# Minibinder mutations against a ricin B lectin domain protein

The target was a ricin B lectin domain-containing protein from the fungus Dendrothele bispora, and the sequence used may be just one domain of it.

Target sequence: MSLDPKEIYVISSAIASAESVILRPESVSDKKEPVLTVETTSQPKWRLHETKPGSHTYIVALADNDSRCLFVEVYYLLSIHLSTTDKGTEFSIKPAGVNLYRLHIPDENKVARANMGKQVDIAVEDGTTKEQWYFTVWHHG

The site combined strands and loops. The strands contributed target residues E33, P34, E73, Y76, L77, S79, K110, R113 and D121 to A123, while the loops supplied E26, K31, K32, V74, Y75, N115, K118 and Q119.

Starting binder: NMSPKEAEKYVLRLLEALADKMEEDFGIDTSVIQEAVKEAREKGKDVGDVIDKSKKVVESDPKVPKEMVEAFKEIVKIWKKN

Co-folded model of the target and the binder:
Amino acid sequence: MSLDPKEIYVISSAIASAESVILRPESVSDKKEPVLTVETTSQPKWRLHETKPGSHTYIVALADNDSRCLFVEVYYLLSIHLSTTDKGTEFSIKPAGVNLYRLHIPDENKVARANMGKQVDIAVEDGTTKEQWYFTVWHHG
Amino acid sequence: NMSPKEAEKYVLRLLEALADKMEEDFGIDTSVIQEAVKEAREKGKDVGDVIDKSKKVVESDPKVPKEMVEAFKEIVKIWKKN
């Protein structure tokens, strides 16, 4: 299965094969908040906005609010950032296995890394499951 | 805009995350920072004190790469804006 910008996704860390370690903002508000990986049943929904057709480079936004995008606050930290403009960090999203992807900083050897119960950060690629993310299509009927 | 209380929570989270990264990626002892964060949360101590202690670690340890020094400076800027 490949990523489809028309789909809505739940994103979870491959550190748990049950897809139970969820990528989510710390709170659901219109304020700048850290983005964490947390074992939870609360599943934010995400939509991908491709920045150039065919590039596989995306802005990752909440499905219900396109101004709430994953944004690399303070280079080594990943946080949701509220804006009235299309501010978001551009990620090159590349396959890492069956339904698994890495979120790369374009043109760098750096990827989004899960830390259980902590803020998602950016790290040098090391090939572990901490760098791998399930993108699971959410079906809303 | 964040309230003062929201800004404190956010900046403490960023400092904690930076300290965790220093330990995990570079083997730097951040126990001073971690205890200061704990005290700020539990006893309501000044976030400025946590920043001061973090600065001492970031500026004194030769293992800290320039990129992390810049990250720390950005956290301080976030605090000063709020």

This helical, 82-residue minibinder had no reliable modelled placement on the target. Every structure and binding effect described here was computed, not measured. Each mutant was made from, and compared with, the best design so far, called the template.

## A to L at position 7

With A to L at position 7, in binder helix 1, the mutant scored below the template. Neither version docked convincingly, so no contacts explained the difference.

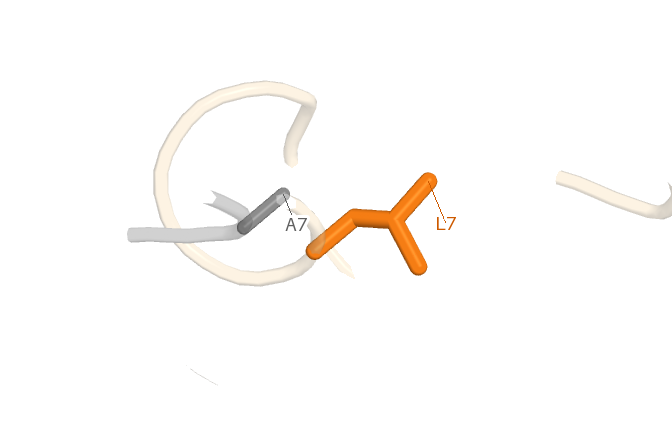
A to L at position 7, with no target residue near enough to draw; close-ups show the old side chain in gray, the new in orange and target residues in blue. Dashes in these pictures mark polar contacts in a single prediction; some don't hold up in repeat predictions, and the text doesn't count them.

## A to S at position 17 and R to K at position 41

Computed binding went up with A to S at position 17 and R to K at position 41. The binder now had a defined pose, in which the hydroxyl of S17, on helix 1, hydrogen-bonded to target Q119. Binder K41, on helix 2, made no consistent contact. This comparison alone could not divide the credit, and both mutations entered the template.

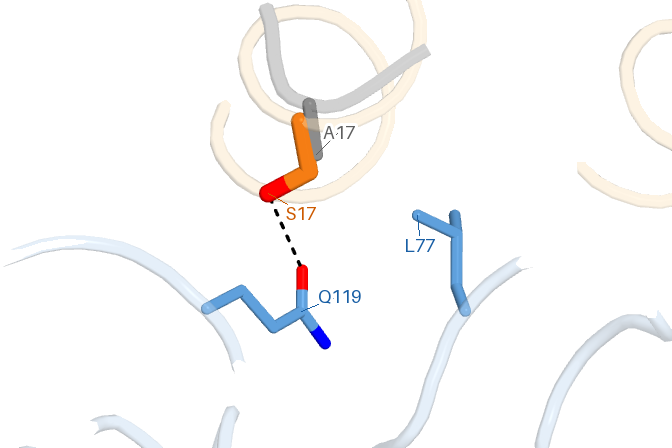
A to S at position 17, with target L77 and Q119.

## S to Y at position 17

Changing S to Y at position 17 made predicted binding much weaker. The pose became uncertain, and the hydrogen bond to target Q119 went with it. Tyrosine also has a hydroxyl, but carries it on a large ring that probably did not fit.

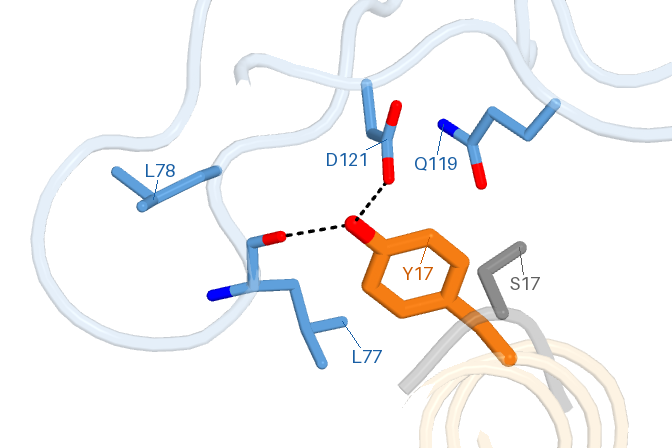
S to Y at position 17, beside target L77, L78, Q119 and D121.

## K to F at position 21

The mutant with K to F at position 21 scored far below the template. Binder K21, on helix 1, had lain against target Y76, formed a salt bridge with D121 and hydrogen-bonded to the I122 backbone, despite the nearby positive charge of R113. Phenylalanine could make neither polar interaction, a likely reason why no dependable pose remained.

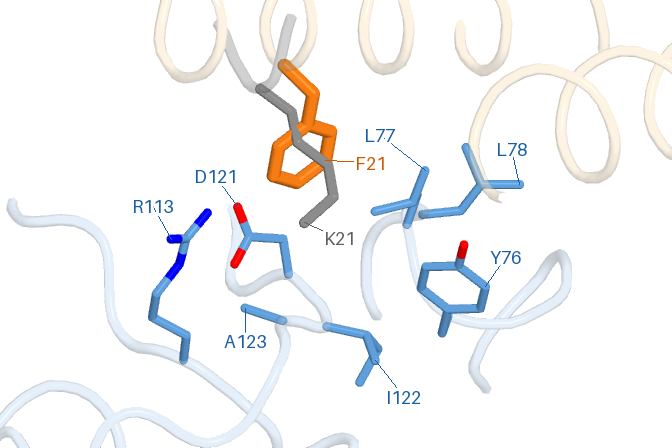
K to F at position 21, among target Y76, R113, D121 and I122.

## E to Y at position 67

Computed binding fell sharply with E to Y at position 67, in helix 4. The glutamate had rested against target Y76 and hydrogen-bonded to it. The mutant could not be placed with confidence, perhaps because a rigid ring could not reproduce that arrangement.

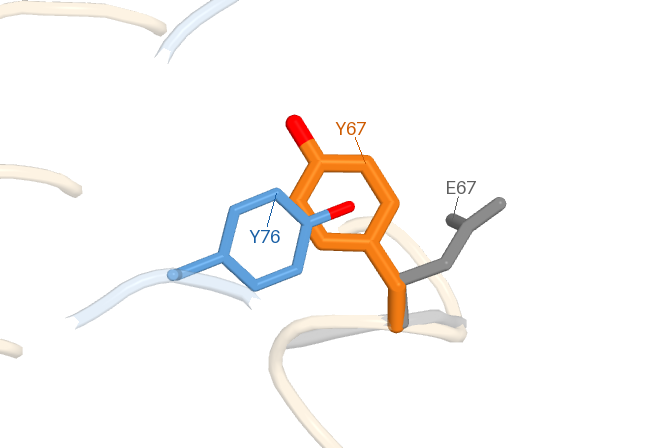
E to Y at position 67, laid onto the earlier design's pose beside target Y76.

## K to M at position 21

Predicted binding was also much weaker with K to M at position 21, and the pose was again unresolved. Methionine is long and flexible like lysine, but offers no amino group to target D121 or the I122 backbone. Shape alone was apparently insufficient.

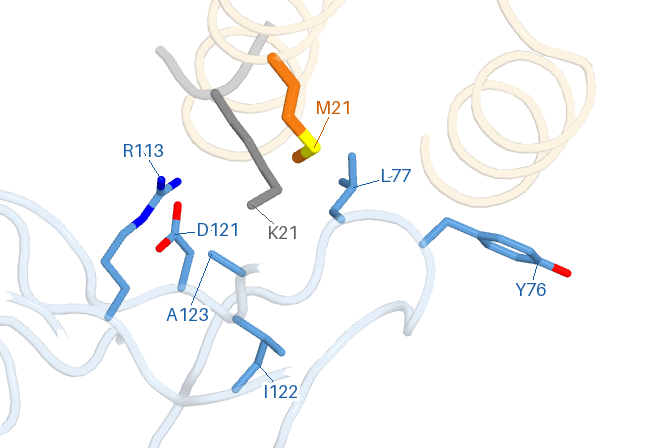
K to M at position 21, near target Y76, R113, D121 and I122.

## L to Y at position 14

L to Y at position 14 sent computed binding steeply down. The leucine, on helix 1, had nestled against target E73 and L77, whereas the mutant found no settled position. A larger, more polar side chain may have crowded this spot.

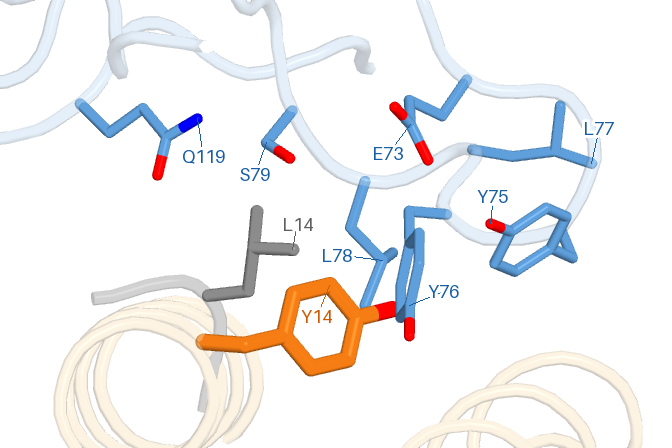
L to Y at position 14, with target E73, L77 and their neighbours.

## E to Q at position 67

With E to Q at position 67, predicted binding was essentially unchanged. Glutamine gave up the contacts with target Y76 and leaned on Y75, which binder L18, K21 and M68 also began to touch. These gains may have offset the loss, suggesting that the negative charge was dispensable. The template kept E67.

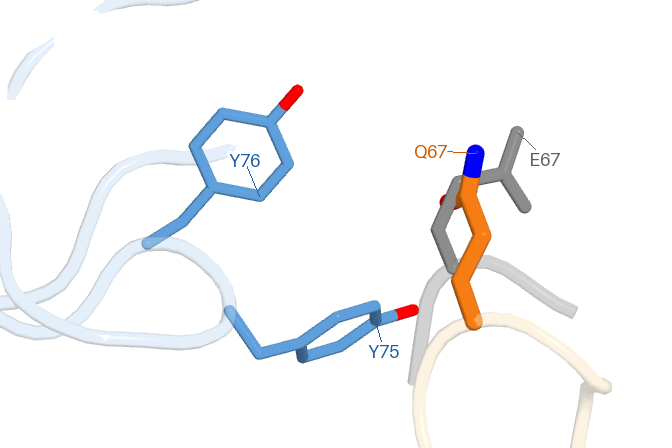
E to Q at position 67, beside target Y75 and Y76.

## A to K at position 71

The mutant carrying A to K at position 71 scored well below the template and lacked a credible pose. The alanine, on helix 4, had only grazed target V74. A long, charged side chain was probably hard to accommodate by this hydrophobic patch.

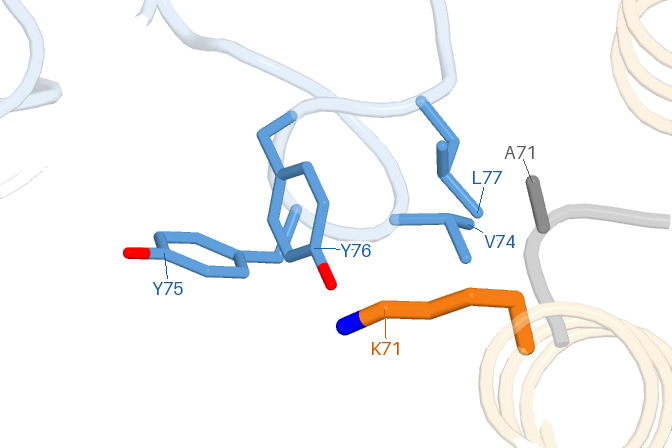
A to K at position 71, facing target V74, Y75, Y76 and L77.

## S to A at position 17

Reverting S to A at position 17 weakened predicted binding. The hydrogen bond to target Q119 and the defined pose both disappeared. Since binder K41 was still present, this isolated the serine's contribution and suggested that its hydroxyl mattered.

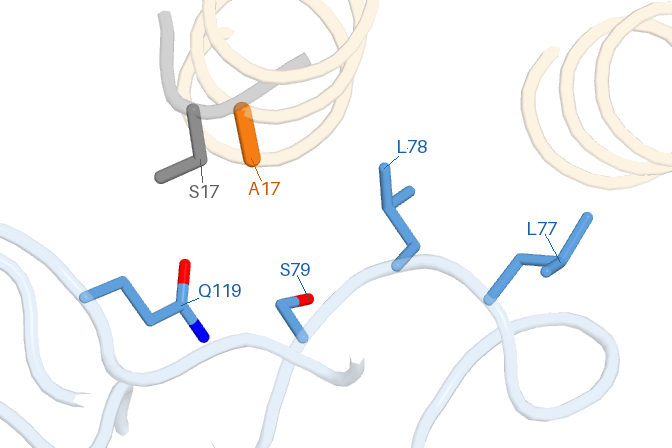
S to A at position 17, near target L77, L78, S79 and Q119.

## E to L at position 74

E to L at position 74 scored above the template. The glutamate, on helix 4, had touched target V74; leucine reached both V74 and Y75, and binder A71 gained contact with Y76. A nonpolar side chain plausibly suited this surface better than a carboxylate. The mutation was carried forward.

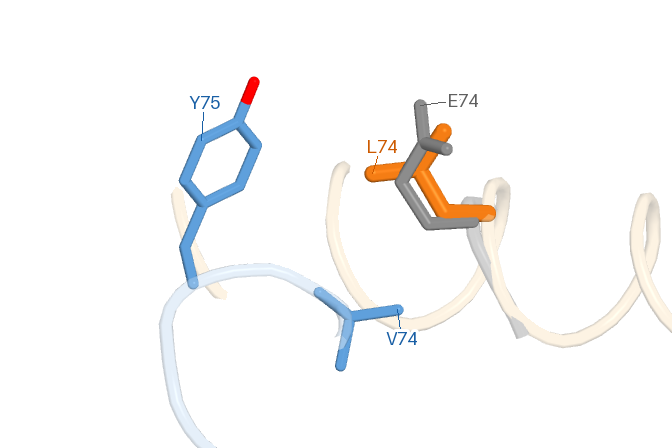
E to L at position 74, against target V74 and Y75.

## E to R at position 24

Predicted binding became much stronger with E to R at position 24, in helix 1. The glutamate's salt bridge to target K130 was exchanged for one between arginine and D121. Arginine also lay against N115 and hydrogen-bonded to it, while binder M2 gained contact with target K32. These interactions evidently outweighed any repulsion from target R113, and the mutant became the template.

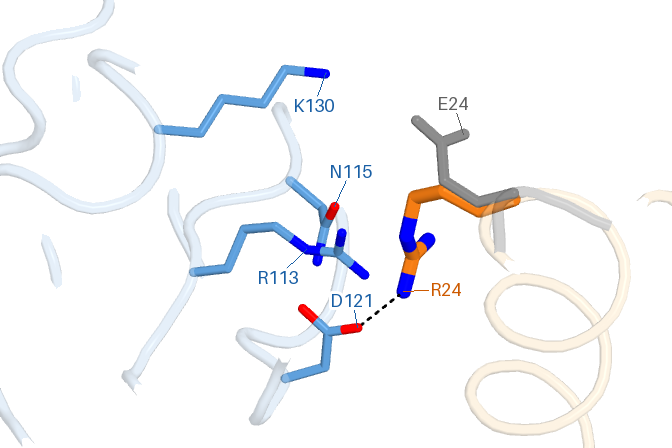
E to R at position 24, with target R113, N115, D121 and K130.

## K to V at position 21

Computed binding dropped heavily with K to V at position 21. Valine touched target Y75 but replaced none of lysine's bonds to D121 and I122. Elsewhere, binder L14 lost its packing against target L77, R24 its packing against N115, and E67 a salt bridge with K110. The lysine thus seemed to steady the wider interface.

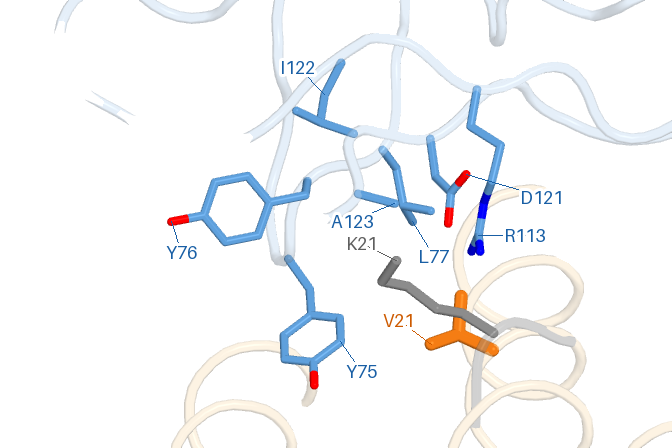
K to V at position 21, among target Y75, Y76, D121 and I122.

## S to L at position 17 and E to F at position 67

Together, S to L at position 17 and E to F at position 67 scored far below the template. Serine had contacted target L77 and Q119, whereas leucine only brushed S79. Phenylalanine met L77, giving up glutamate's contacts with Y75, Y76 and K110. The binder shifted, finding target H81, V74 and L78, while its M2 left target K32 and its Y10 left E33 and P34. Both mutations removed hydrogen bonds, and neither could be blamed alone.

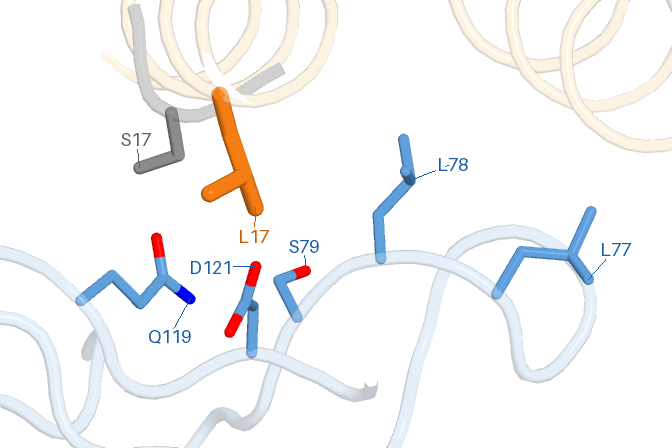
S to L at position 17, near target L77, S79 and Q119.

## Y to E at position 10 and K to A at position 21

Combining Y to E at position 10 with K to A at position 21 left predicted binding far weaker and the pose undetermined. Binder Y10, on helix 1, had packed among target K32, E33 and P34 and hydrogen-bonded to E73 and S79. Glutamate lacked the ring and might have repelled the acidic neighbours. However, alanine removed lysine's bonds to D121 and I122, and other replacements at 21 had already been costly on their own, so the effect at 10 remained unclear.

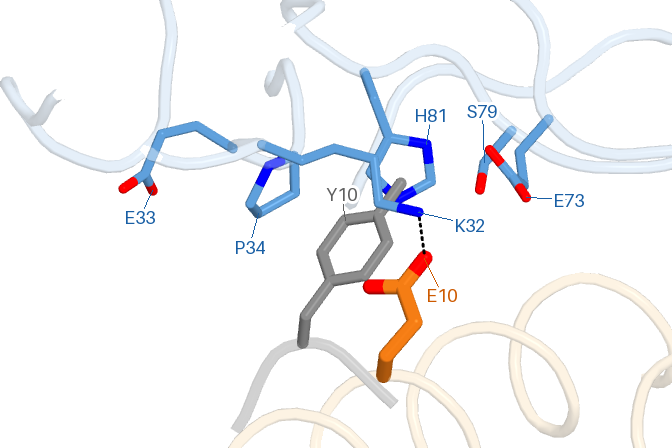
Y to E at position 10, with target K32, E33, P34, E73 and S79.

## L to I at position 14 and E to K at position 67

Computed binding went down markedly with L to I at position 14 and E to K at position 67. Isoleucine kept target L77 but traded E73 for Y75. Lysine scarcely reached Y76 and could not pair with the positive K110. Binder L18 and A71 picked up target Y75, but M2 lost K32, and Y10 lost E33 and its hydrogen bond to S79. Altered branching, charge reversal or both could have been responsible.

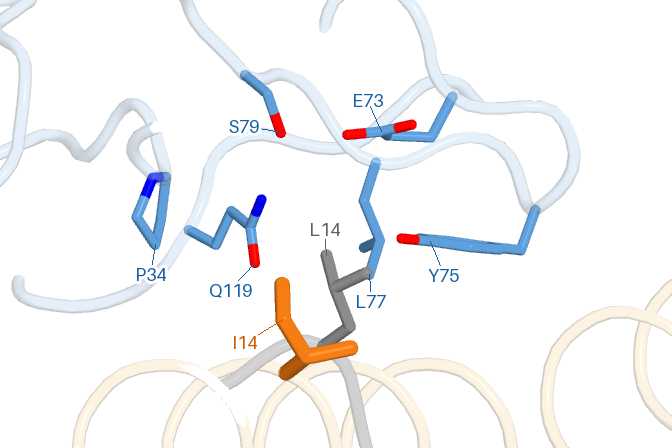
L to I at position 14, beside target E73, Y75 and L77.

## The resulting design

The best design was the mutant with E to R at position 24, which also carried A to S at 17, R to K at 41 and E to L at 74. It scored far above the start and had a confidently predicted interface.

Final binder: NMSPKEAEKYVLRLLESLADKMERDFGIDTSVIQEAVKEAKEKGKDVGDVIDKSKKVVESDPKVPKEMVEAFKLIVKIWKKN

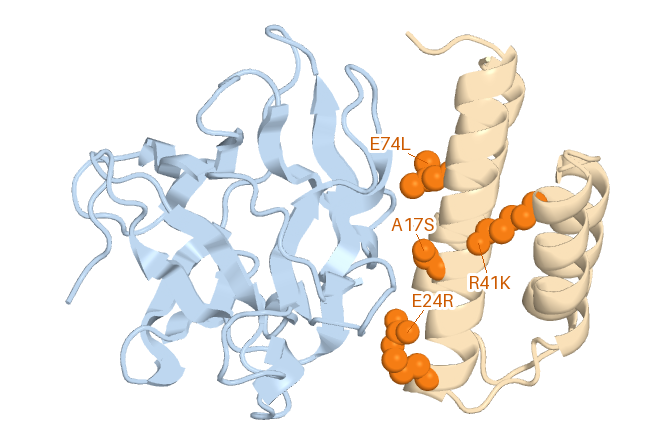
The final complex, with the target in pale blue, the binder in pale orange and side chains that differ from the start as orange spheres.

## What the predictions favored

On binder helix 1, the predictions favored positive side chains near target D121: lysine at 21, also bonding to the I122 backbone, and arginine at 24, also reaching N115. They preferred a small hydroxyl at 17 for Q119 and leucine at 14 against E73 and L77. Binder Y10 made broad contact around target P34, E73 and S79, although it was never varied alone. Binder R13, D20 and D25 formed salt bridges with target E26, K118 and R113, respectively, but went untested.

Helix 4 covered target V74, Y75 and Y76. There the predictions favored leucine at 74, alanine over lysine at 71, and glutamate at 67, where glutamine did about as well before the mutations at 74 and 24. They argued against aromatic rings at 14, 17 and 67, a long charged residue at 71, and any nonpolar replacement for the lysine at 21.